# Side-chain edits to a minibinder for a putative Se/S carrier domain

A cysteine in a glycine-rich loop marks the binding site on the putative Se/S carrier protein-like domain-containing protein from Actinomycetota. The site also takes in several strands and one face of a helix, and the binder facing it is a three-helix protein of 65 residues. None of these binders has been made or assayed, so all structures and binding effects are predictions.

Target sequence: MREPTVPYVVYGFGSTHDALVGERTLLEADVTTVTIPTPKGIGGLCGISLRVPWLEGADADVALLRAGCRWTARIEMLDF

Starting binder sequence: QRRLEEIMKYYGGSPREWLADLFQDYQREVAARDNGELSDEEANETIKVLEEWMELTIEEIKKQQ

Structure prediction before any mutation:
């Protein structure tokens, strides 16, 4: 496999409060962020998640960690 | 403002199923406020956002009927 075919990362959180703090943190850091429904079938997460372009994933990781925003799941989405 | 139909593709289920998930999140946030785990200010902000998402999801369900 030479390269990713679907280029984004999804951050899931254990509470909506944490997801909203994450959203604000990423937007303030100028990371491209889309709030999406948490993919069905993943347990232990609230119903909203944050989608970030895969190429911005490292910047997103840094911004969230510096702000103390702990994700519960980090998923690379390799679909459309 | 995000169009709900554009983002539902990531869910893999129906708007009805997602509404149930959002309502569970809403109930958890209310409980955390009532238990003192979150301040009223923090919780009420999140509750407002959840109410907005639930309202949009209900509107989508009505369109599909």
């Amino acid at each position: 496999m030479r390269e990713p075919t679907v280029p984004y990362v999804v951050y899931g959180f254990g509470s909506t409060h944490d997801a909203l703090v994450g959203e604000r943190t990423l937007l303030e850091a100028d990371v491209t962020t889309v709030t999406i429904p948490t993919p069905k079938g993943i347990g232990g997460l609230c119903g909203i998640s944050l989608r970030v372009p895969w190429l911005e994933g490292a910047d997103a990781d840094v911004a969230l960690l510096r702000a103390g925003c702990r994700w519960t799941a980090r998923i690379e989405m390799l679909d459309f | 403002q995000r169009r709900l139909e554009e983002i539902m593709k990531y869910y893999g289920g129906s708007p009805r199923e997602w509404l149930a998930d959002l309502f569970q999140d809403y109930q958890r946030e209310v409980a955390a406020r009532d238990n003192g785990e979150l301040s009223d200010e923090e919780a009420n902000e999140t509750i407002k956002v959840l109410e907005e998402w639930m309202e949009l999801t209900i509107e989508e369900i009505k369109k599909q009927q």

Each variant is built on the best design so far, called the template, and is compared with it. Edited positions always belong to the binder.

## L to A at position 50

L50, in the binder's third helix, rests against T16 in the target helix. With alanine there, predicted binding is weaker, and the starting design remains the template. A50 only grazes T16. Binder E29 gains packing and a hydrogen bond to the backbone of T16, and binder Y10 reaches target M77, but these additions apparently do not replace the leucine's nonpolar surface.

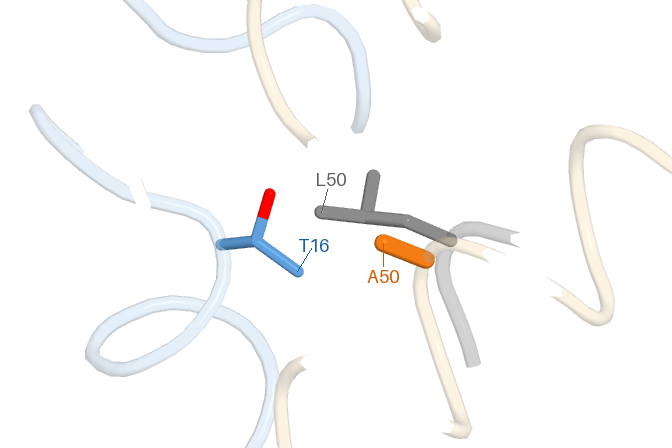
L to A at position 50 beside target T16, with the old side chain in gray, the new one in orange and the target in blue. Here and below, any dashes link polar atoms that lie close in one sampled model; the text goes by what most predictions agree on, which may be fewer bonds.

## Y to R at position 11

Y11, in the loop after the binder's first helix, lies against target P37 and K40 and shares a backbone-to-backbone hydrogen bond with K40. The arginine variant scores below the template and is dropped. R11 still touches both residues, but the hydrogen bond is gone. A flexible, positive side chain beside a lysine probably seats this loop less well than an aromatic ring does.

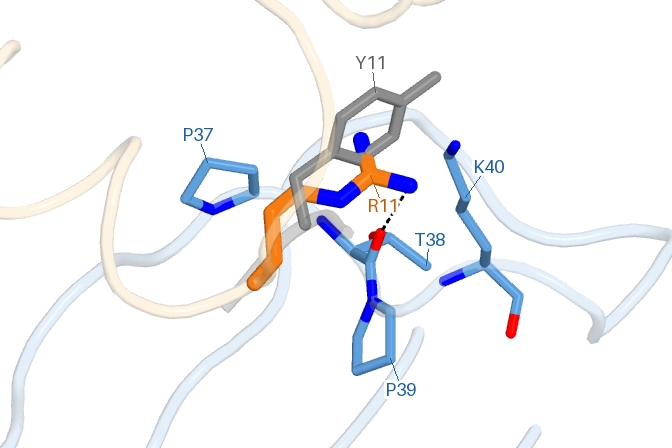
Y to R at position 11, with target P37, T38, P39 and K40.

## E to G at position 17

E17, in the binder's second helix, forms a salt bridge with target K40. Computed binding goes down with glycine, so the glutamate stays. G17 has no lasting contact with the target. Binder K9 also leaves target F80, and binder Y10 loses its packing against target I36 and its hydrogen bond to target R51. Both the missing charge pair and glycine's low helix propensity may contribute.

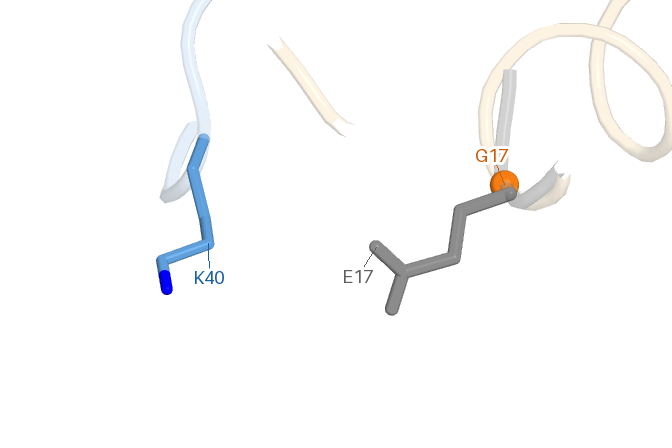
E to G at position 17, with target K40.

## Y to A at position 10

The binder's loop residue Y10 touches target I36 and R51 and hydrogen-bonds to the latter. Cutting it back to alanine brings a predicted loss, and the template is unchanged. A10 merely brushes target F80. Binder Y11 takes over the contacts with I36 and R51, giving up its own packing against target P37 and its backbone bond to target K40. The loop seems to fill the vacancy at the expense of the neighboring contacts.

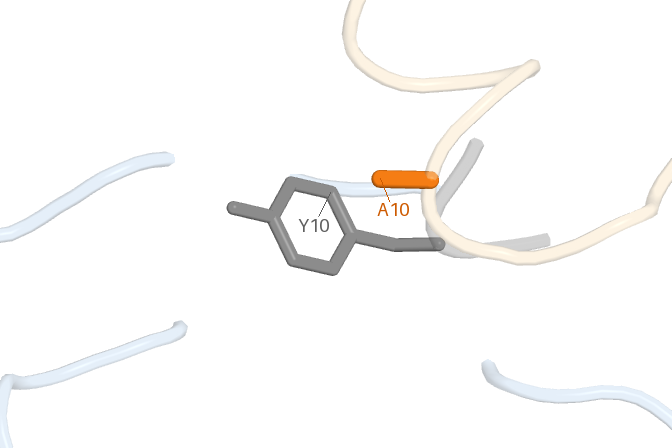
Y to A at position 10, with the old binder laid onto the new pose and no target residue near enough to draw.

## W to F at position 18

W18, in the binder's second helix, sits against target P37 and donates a hydrogen bond to the backbone of target G47. Phenylalanine gives a predicted gain, and this variant becomes the template. F18 retains the P37 contact but cannot form the hydrogen bond, while binder W53 now also reaches P37. The smaller ring may let the two aromatic side chains fit around the proline, which could outweigh the lost bond.

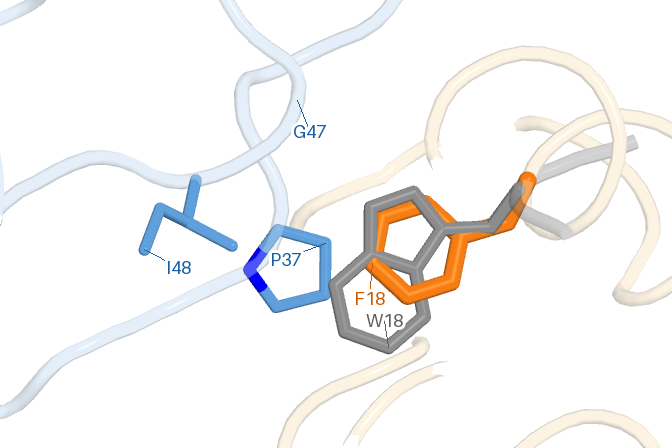
W to F at position 18, with target P37, G47 and I48.

## Y to V at position 10 and L to N at position 38

In the new template, binder Y10 touches target I36, R51 and D79, with hydrogen bonds to R51 and D79. Binder L38, in the loop before the third helix, leans on target H17. The double variant scores below the template, and neither edit is kept. V10 and N38 both lack a stable target contact, and binder K9 loses a salt bridge to D79. Valine is probably too short and nonpolar to stand in for tyrosine, although the two edits cannot be separated here.

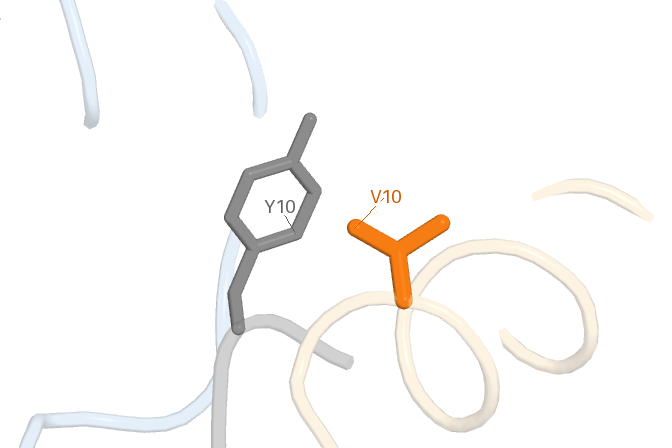
Y to V at position 10, with the old binder overlaid on the new pose and no target residue within drawing range.

## L to V at position 38

This edit alters only binder L38, the loop residue against target H17. Predicted binding is essentially unchanged, and the template keeps its leucine. V38 makes no persistent contact with the target, which suggests that touching H17 from this loop contributes little.

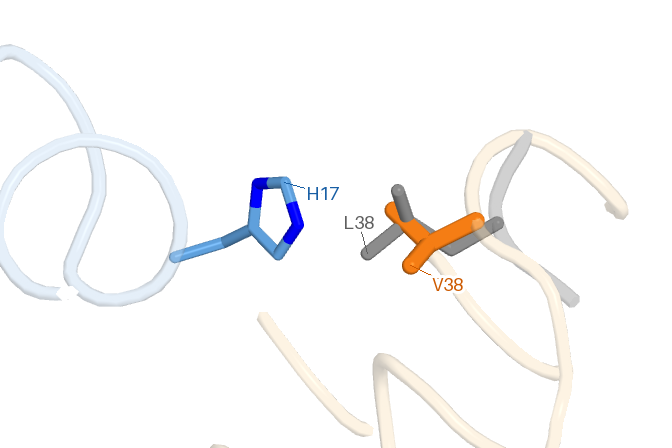
L to V at position 38, with target H17.

## G to Y at position 12

The binder's loop residue G12 lies just within reach of target K40. Tyrosine makes predicted binding weaker and is not adopted. Y12 presses against K40, but binder Y11 loses both its packing and its backbone bond there. The salt bridge from binder K9 to target D79 also disappears, while binder D25 gains a hydrogen bond to target T16. The new ring may displace its neighbor, or the loop may need glycine's backbone freedom.

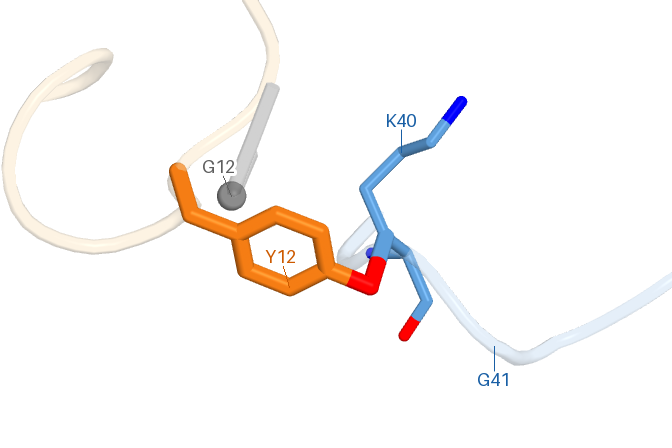
G to Y at position 12, with target K40 and G41.

## E to Q at position 17 and T to L at position 46

Binder E17 lies along target K40 and pairs with its charge, while T46, in the binder's third helix, meets target T16, H17 and L20. Together the edits cause a large predicted loss and are discarded. Q17 still touches K40 but forms no salt bridge, and L46 has the same partners as the threonine. Losing the charge is a plausible cause, consistent with the glycine variant, but the bulkier leucine may also fit poorly against the target helix.

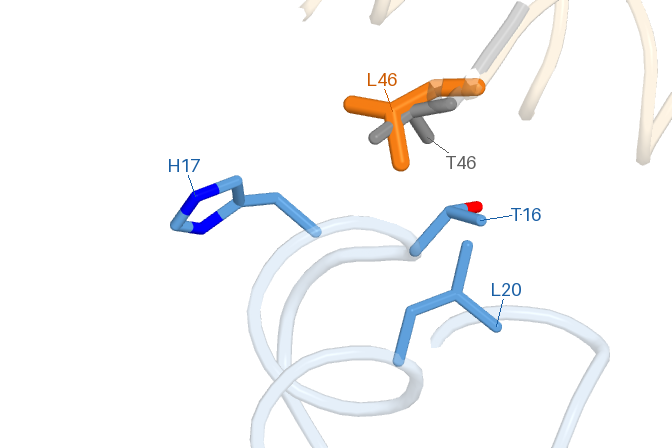
T to L at position 46, with target T16, H17 and L20.

## D to S at position 25

D25, in the binder's second helix, contacts the target cysteine, C46, and hydrogen-bonds to the backbone of target G47. Computed binding goes down sharply with serine, so aspartate remains. S25 preserves a bond to G47 but no longer touches C46. A hydrogen bond alone therefore seems insufficient. The carboxylate reaches farther than a hydroxyl and is generally a stronger acceptor for backbone amides, either of which could suit this target loop.

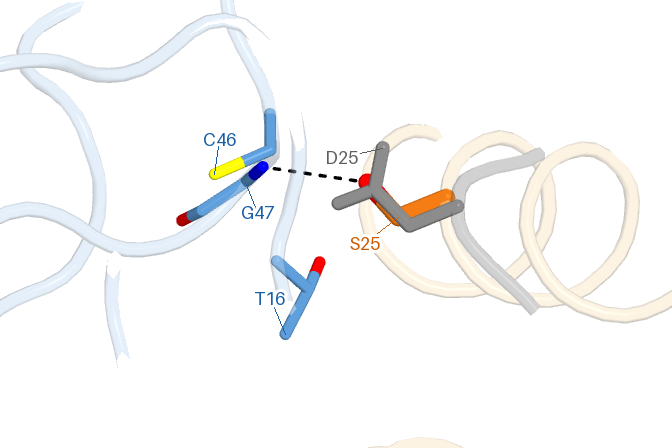
D to S at position 25, with target T16, C46 and G47.

## F to L at position 18 and V to I at position 49

Binder F18 rests on target P37, and V49, in the binder's third helix, rests on target L20. This variant scores far below the template and is set aside. L18 stays on P37, but I49 meets target I48 instead of L20, and the binder shifts on the target. Binder I7 and Y10 leave target I36, and binder Y11 moves from target P37 to P39. New contacts include a salt bridge from binder E6 to target R51. Side-chain shape appears to matter even among hydrophobic residues, though either edit could drive the shift.

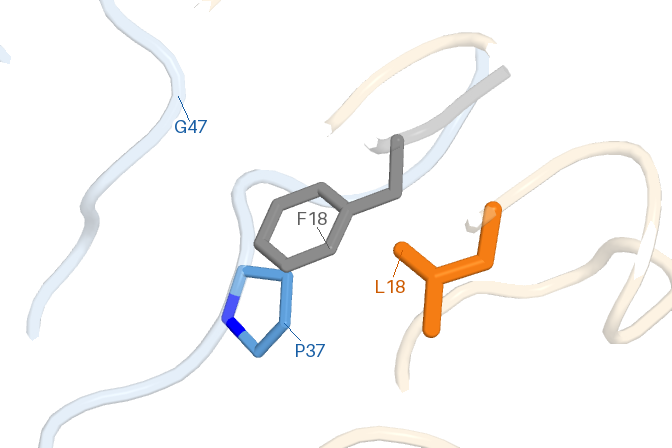
F to L at position 18, with target P37 and G47.

## Y to Q at position 10 and L to W at position 50

Binder Y10 contacts target I36, R51 and D79, and binder L50 contacts target T16. Predicted binding is much weaker with both replaced, and the template stands. Q10 touches target I36 and M77 and keeps a hydrogen bond to R51, while W50 lies against target G47 and I48. Although other contacts form, binder D25 loses its hold on target C46 and G47. The bulky indole may crowd D25 away from that loop, but the glutamine could share in the loss.

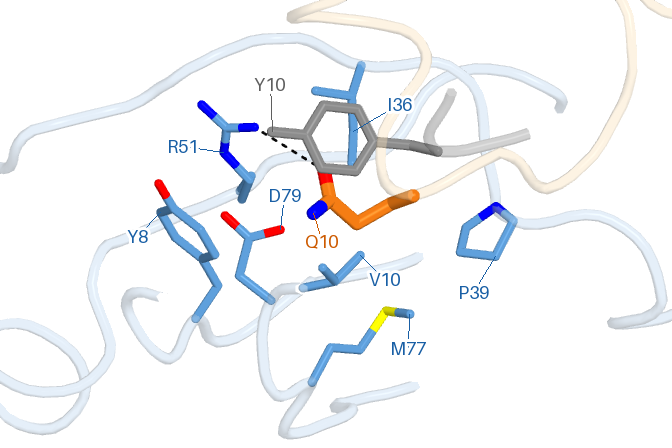
Y to Q at position 10, with target residues including I36, R51, M77 and D79.

## Y to D at position 10 and L to V at position 38

These edits remove the binder tyrosine that touches target I36, R51 and D79 and the leucine that touches target H17. The variant scores about level with the template and does not replace it. D10 only skims target P39 and R51, and V38 has no settled contact. Binder M8 and Y11 gain packing against target P37 and T38, respectively, while binder W53 leaves P37 and binder K9 loses its salt bridge to D79. Since V38 alone is neutral, aspartate appears to be tolerated, perhaps because a negative charge near R51 offsets the missing ring.

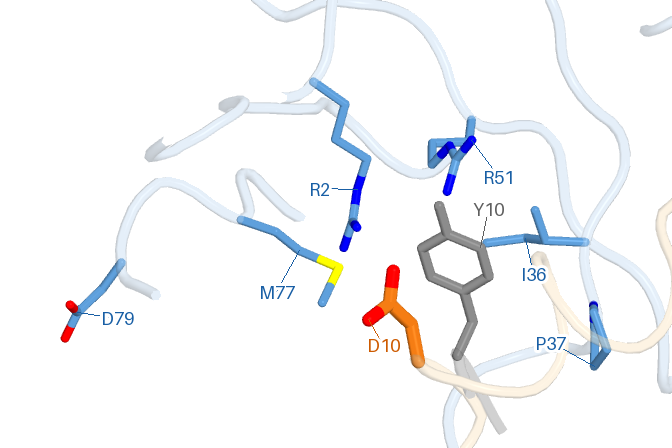
Y to D at position 10, with target residues including I36, R51, M77 and D79.

## E to F at position 29 and V to A at position 49

E29, in the binder's second helix, makes glancing contact with target H17, and binder V49 sits against target L20. The predicted loss is large, and both edits are rejected. The binder cannot be placed reliably on the target, so contacts offer no explanation and neither edit can be singled out.

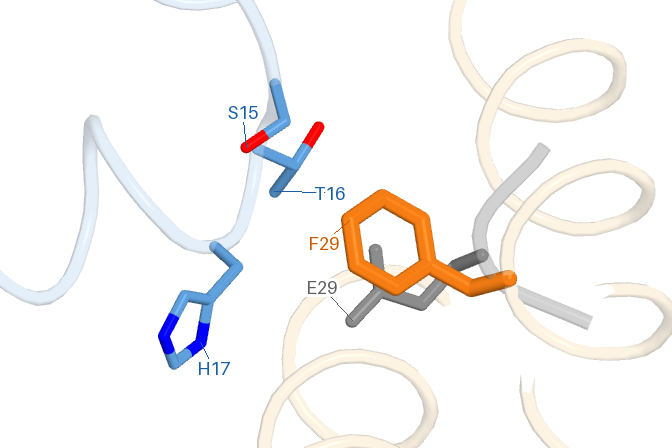
E to F at position 29, with target S15, T16 and H17.

## Q to H at position 1 and I to L at position 7

The binder's terminal Q1 has no regular partner on the target, whereas I7, in its first helix, touches target I36 and P37. Computed binding goes up, and both edits join F18 in the template. H1 is likewise unengaged, L7 touches only P37, and binder Y10 gains packing against target F80. Leucine generally suits a helix better than the beta-branched isoleucine, which may help. The contacts do not clearly explain the gain, however, and neither edit is isolated.

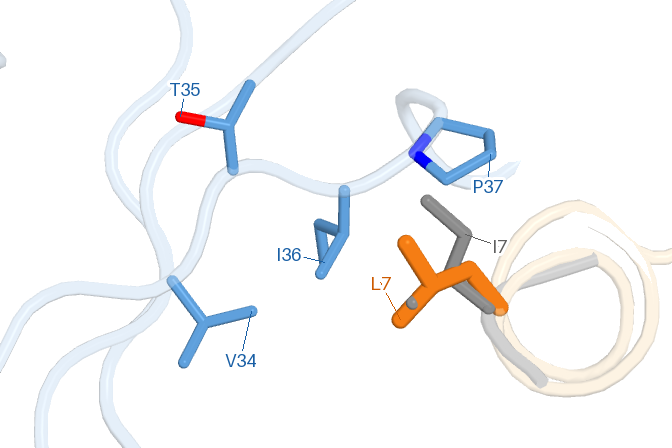
I to L at position 7, with target V34, T35, I36 and P37.

## Y to R at position 10

Binder Y10 now lies against target I36, R51 and F80, with a hydrogen bond to R51. Arginine scores far below this template and is not retained. R10 puts its positive charge close to R51. Binder Y11 loses its packing and backbone bond at target K40, and binder W53 leaves target P37. Repulsion between the arginines probably unsettles the loop, and new contacts elsewhere, such as binder F18 with target I48, do not compensate.

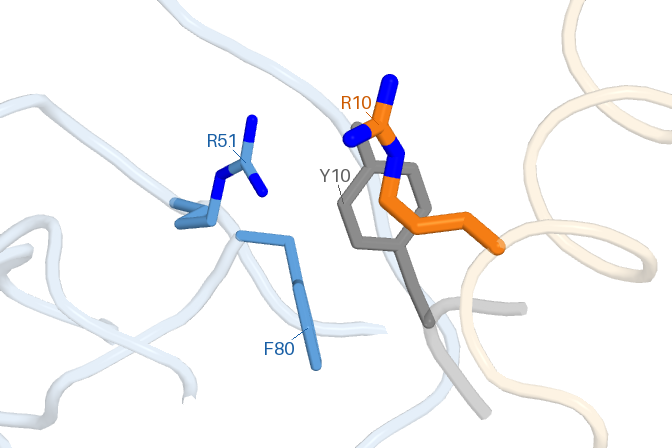
Y to R at position 10, with the old binder laid onto the new pose beside target R51 and F80.

## W to F at position 53

W53, in the binder's third helix, spans target T35, I36, P37 and I48. Phenylalanine makes predicted binding much weaker, so tryptophan stays. F53 reaches only T35, and binder Y10 loses contact with I36. The full width of the indole seems necessary to cover this largely nonpolar strand surface. The same substitution is favorable at position 18, where the smaller ring keeps the original packing partner.

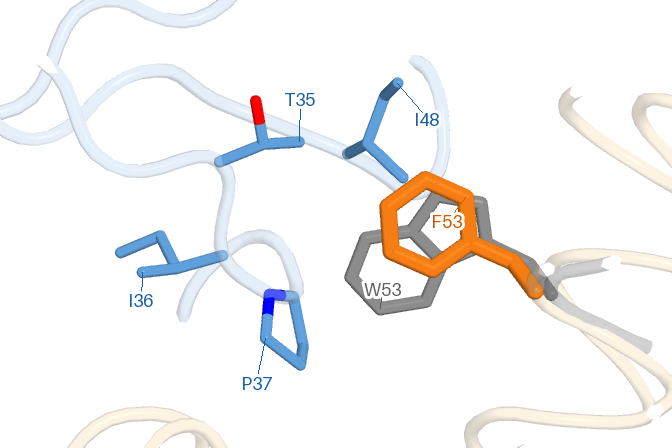
W to F at position 53, with target T35, I36, P37 and I48.

## K to M at position 9 and Y to S at position 11

K9, at the end of the binder's first helix, grazes target F80. Binder Y11 touches target P37 and K40 and makes the backbone bond to K40. The pair of edits yields a predicted loss and is not carried forward. M9 finds no steady partner, and S11 keeps only P37. Nearby packing rearranges, with binder L7 gaining target T35 and I36 and binder W53 leaving P37. As with arginine at position 11, the backbone bond disappears, which suggests that tyrosine positions the main chain, although M9 may also affect the outcome.

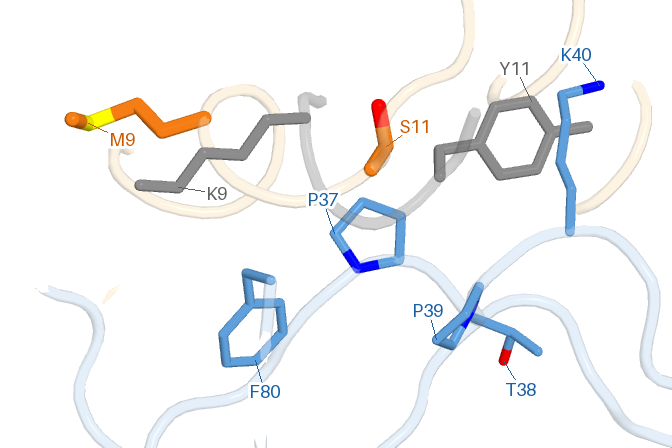
Y to S at position 11 and K to M at position 9, with target P37, T38, P39, K40 and F80.

## Y to D at position 10

Aspartate is here the sole edit, on the template carrying H1, L7 and F18, where binder Y10 contacts target I36, R51 and F80. Predicted binding is stronger, and the edit is kept. D10 hydrogen-bonds to target Y8 and lies against target M77. Binder Y11 adds target T38, while binder L7 leaves target P37. The new hydrogen bond probably helps, and a negative charge may suit the neighborhood of R51, although no salt bridge appears. The earlier aspartate variant, which is neutral, lacks the Y8 bond and differs at positions 1, 7 and 38, so the benefit seems to depend on the surrounding sequence.

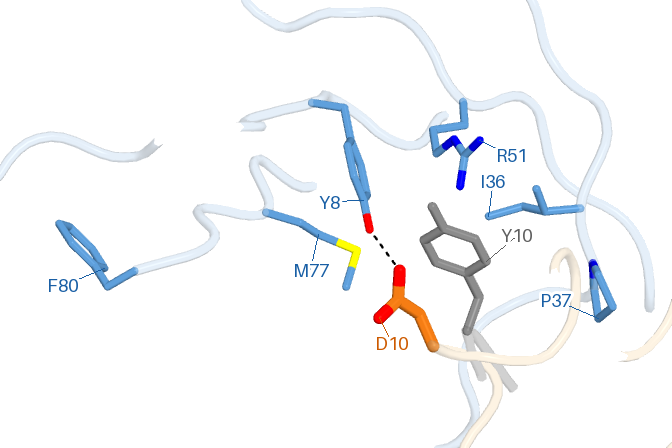
Y to D at position 10, with target Y8, I36, P37, R51, M77 and F80.

## The combined edits

The best design carries Q to H at position 1, I to L at position 7, Y to D at position 10 and W to F at position 18. Its predicted binding is far stronger than that of the starting binder, and its interface is modelled with confidence.

Final binder sequence: HRRLEELMKDYGGSPREFLADLFQDYQREVAARDNGELSDEEANETIKVLEEWMELTIEEIKKQQ

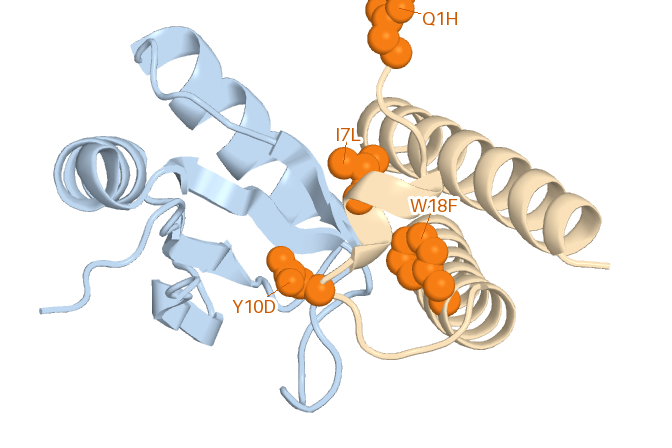
The final complex, with the target in pale blue, the binder in pale orange and the side chains that differ from the start as orange spheres.

## What the predictions favor for this target

The predictions favor aromatic side chains gathered around target P37, each sized for its place. Binder position 53 prefers tryptophan, which also covers target T35 and I48, whereas position 18 does better with phenylalanine. Tyrosine at position 11, with glycine beside it at 12, supports the backbone hydrogen bond to target K40.

Acidic side chains are favored around this cluster. Binder D25 engages target C46 and the G47 backbone, and binder D10 bonds to target Y8 in the final sequence context. Glutamate at position 17 also looks worth keeping, since both variants without it score lower, although its salt bridge to K40 is not among the final contacts. Binder T46, V49 and L50 cover target T16 and L20, and no variant that alters them improves on its template, though only position 50 is edited alone. Position 38, by contrast, tolerates valine.

The predictions argue against a positive charge at position 10 near target R51, a small nonpolar residue at that position, a bulky one at position 12, and smaller side chains at positions 25, 50 and 53. They also disfavor gaining new contacts at the cost of the hydrogen bonds to the target backbone at K40 or G47.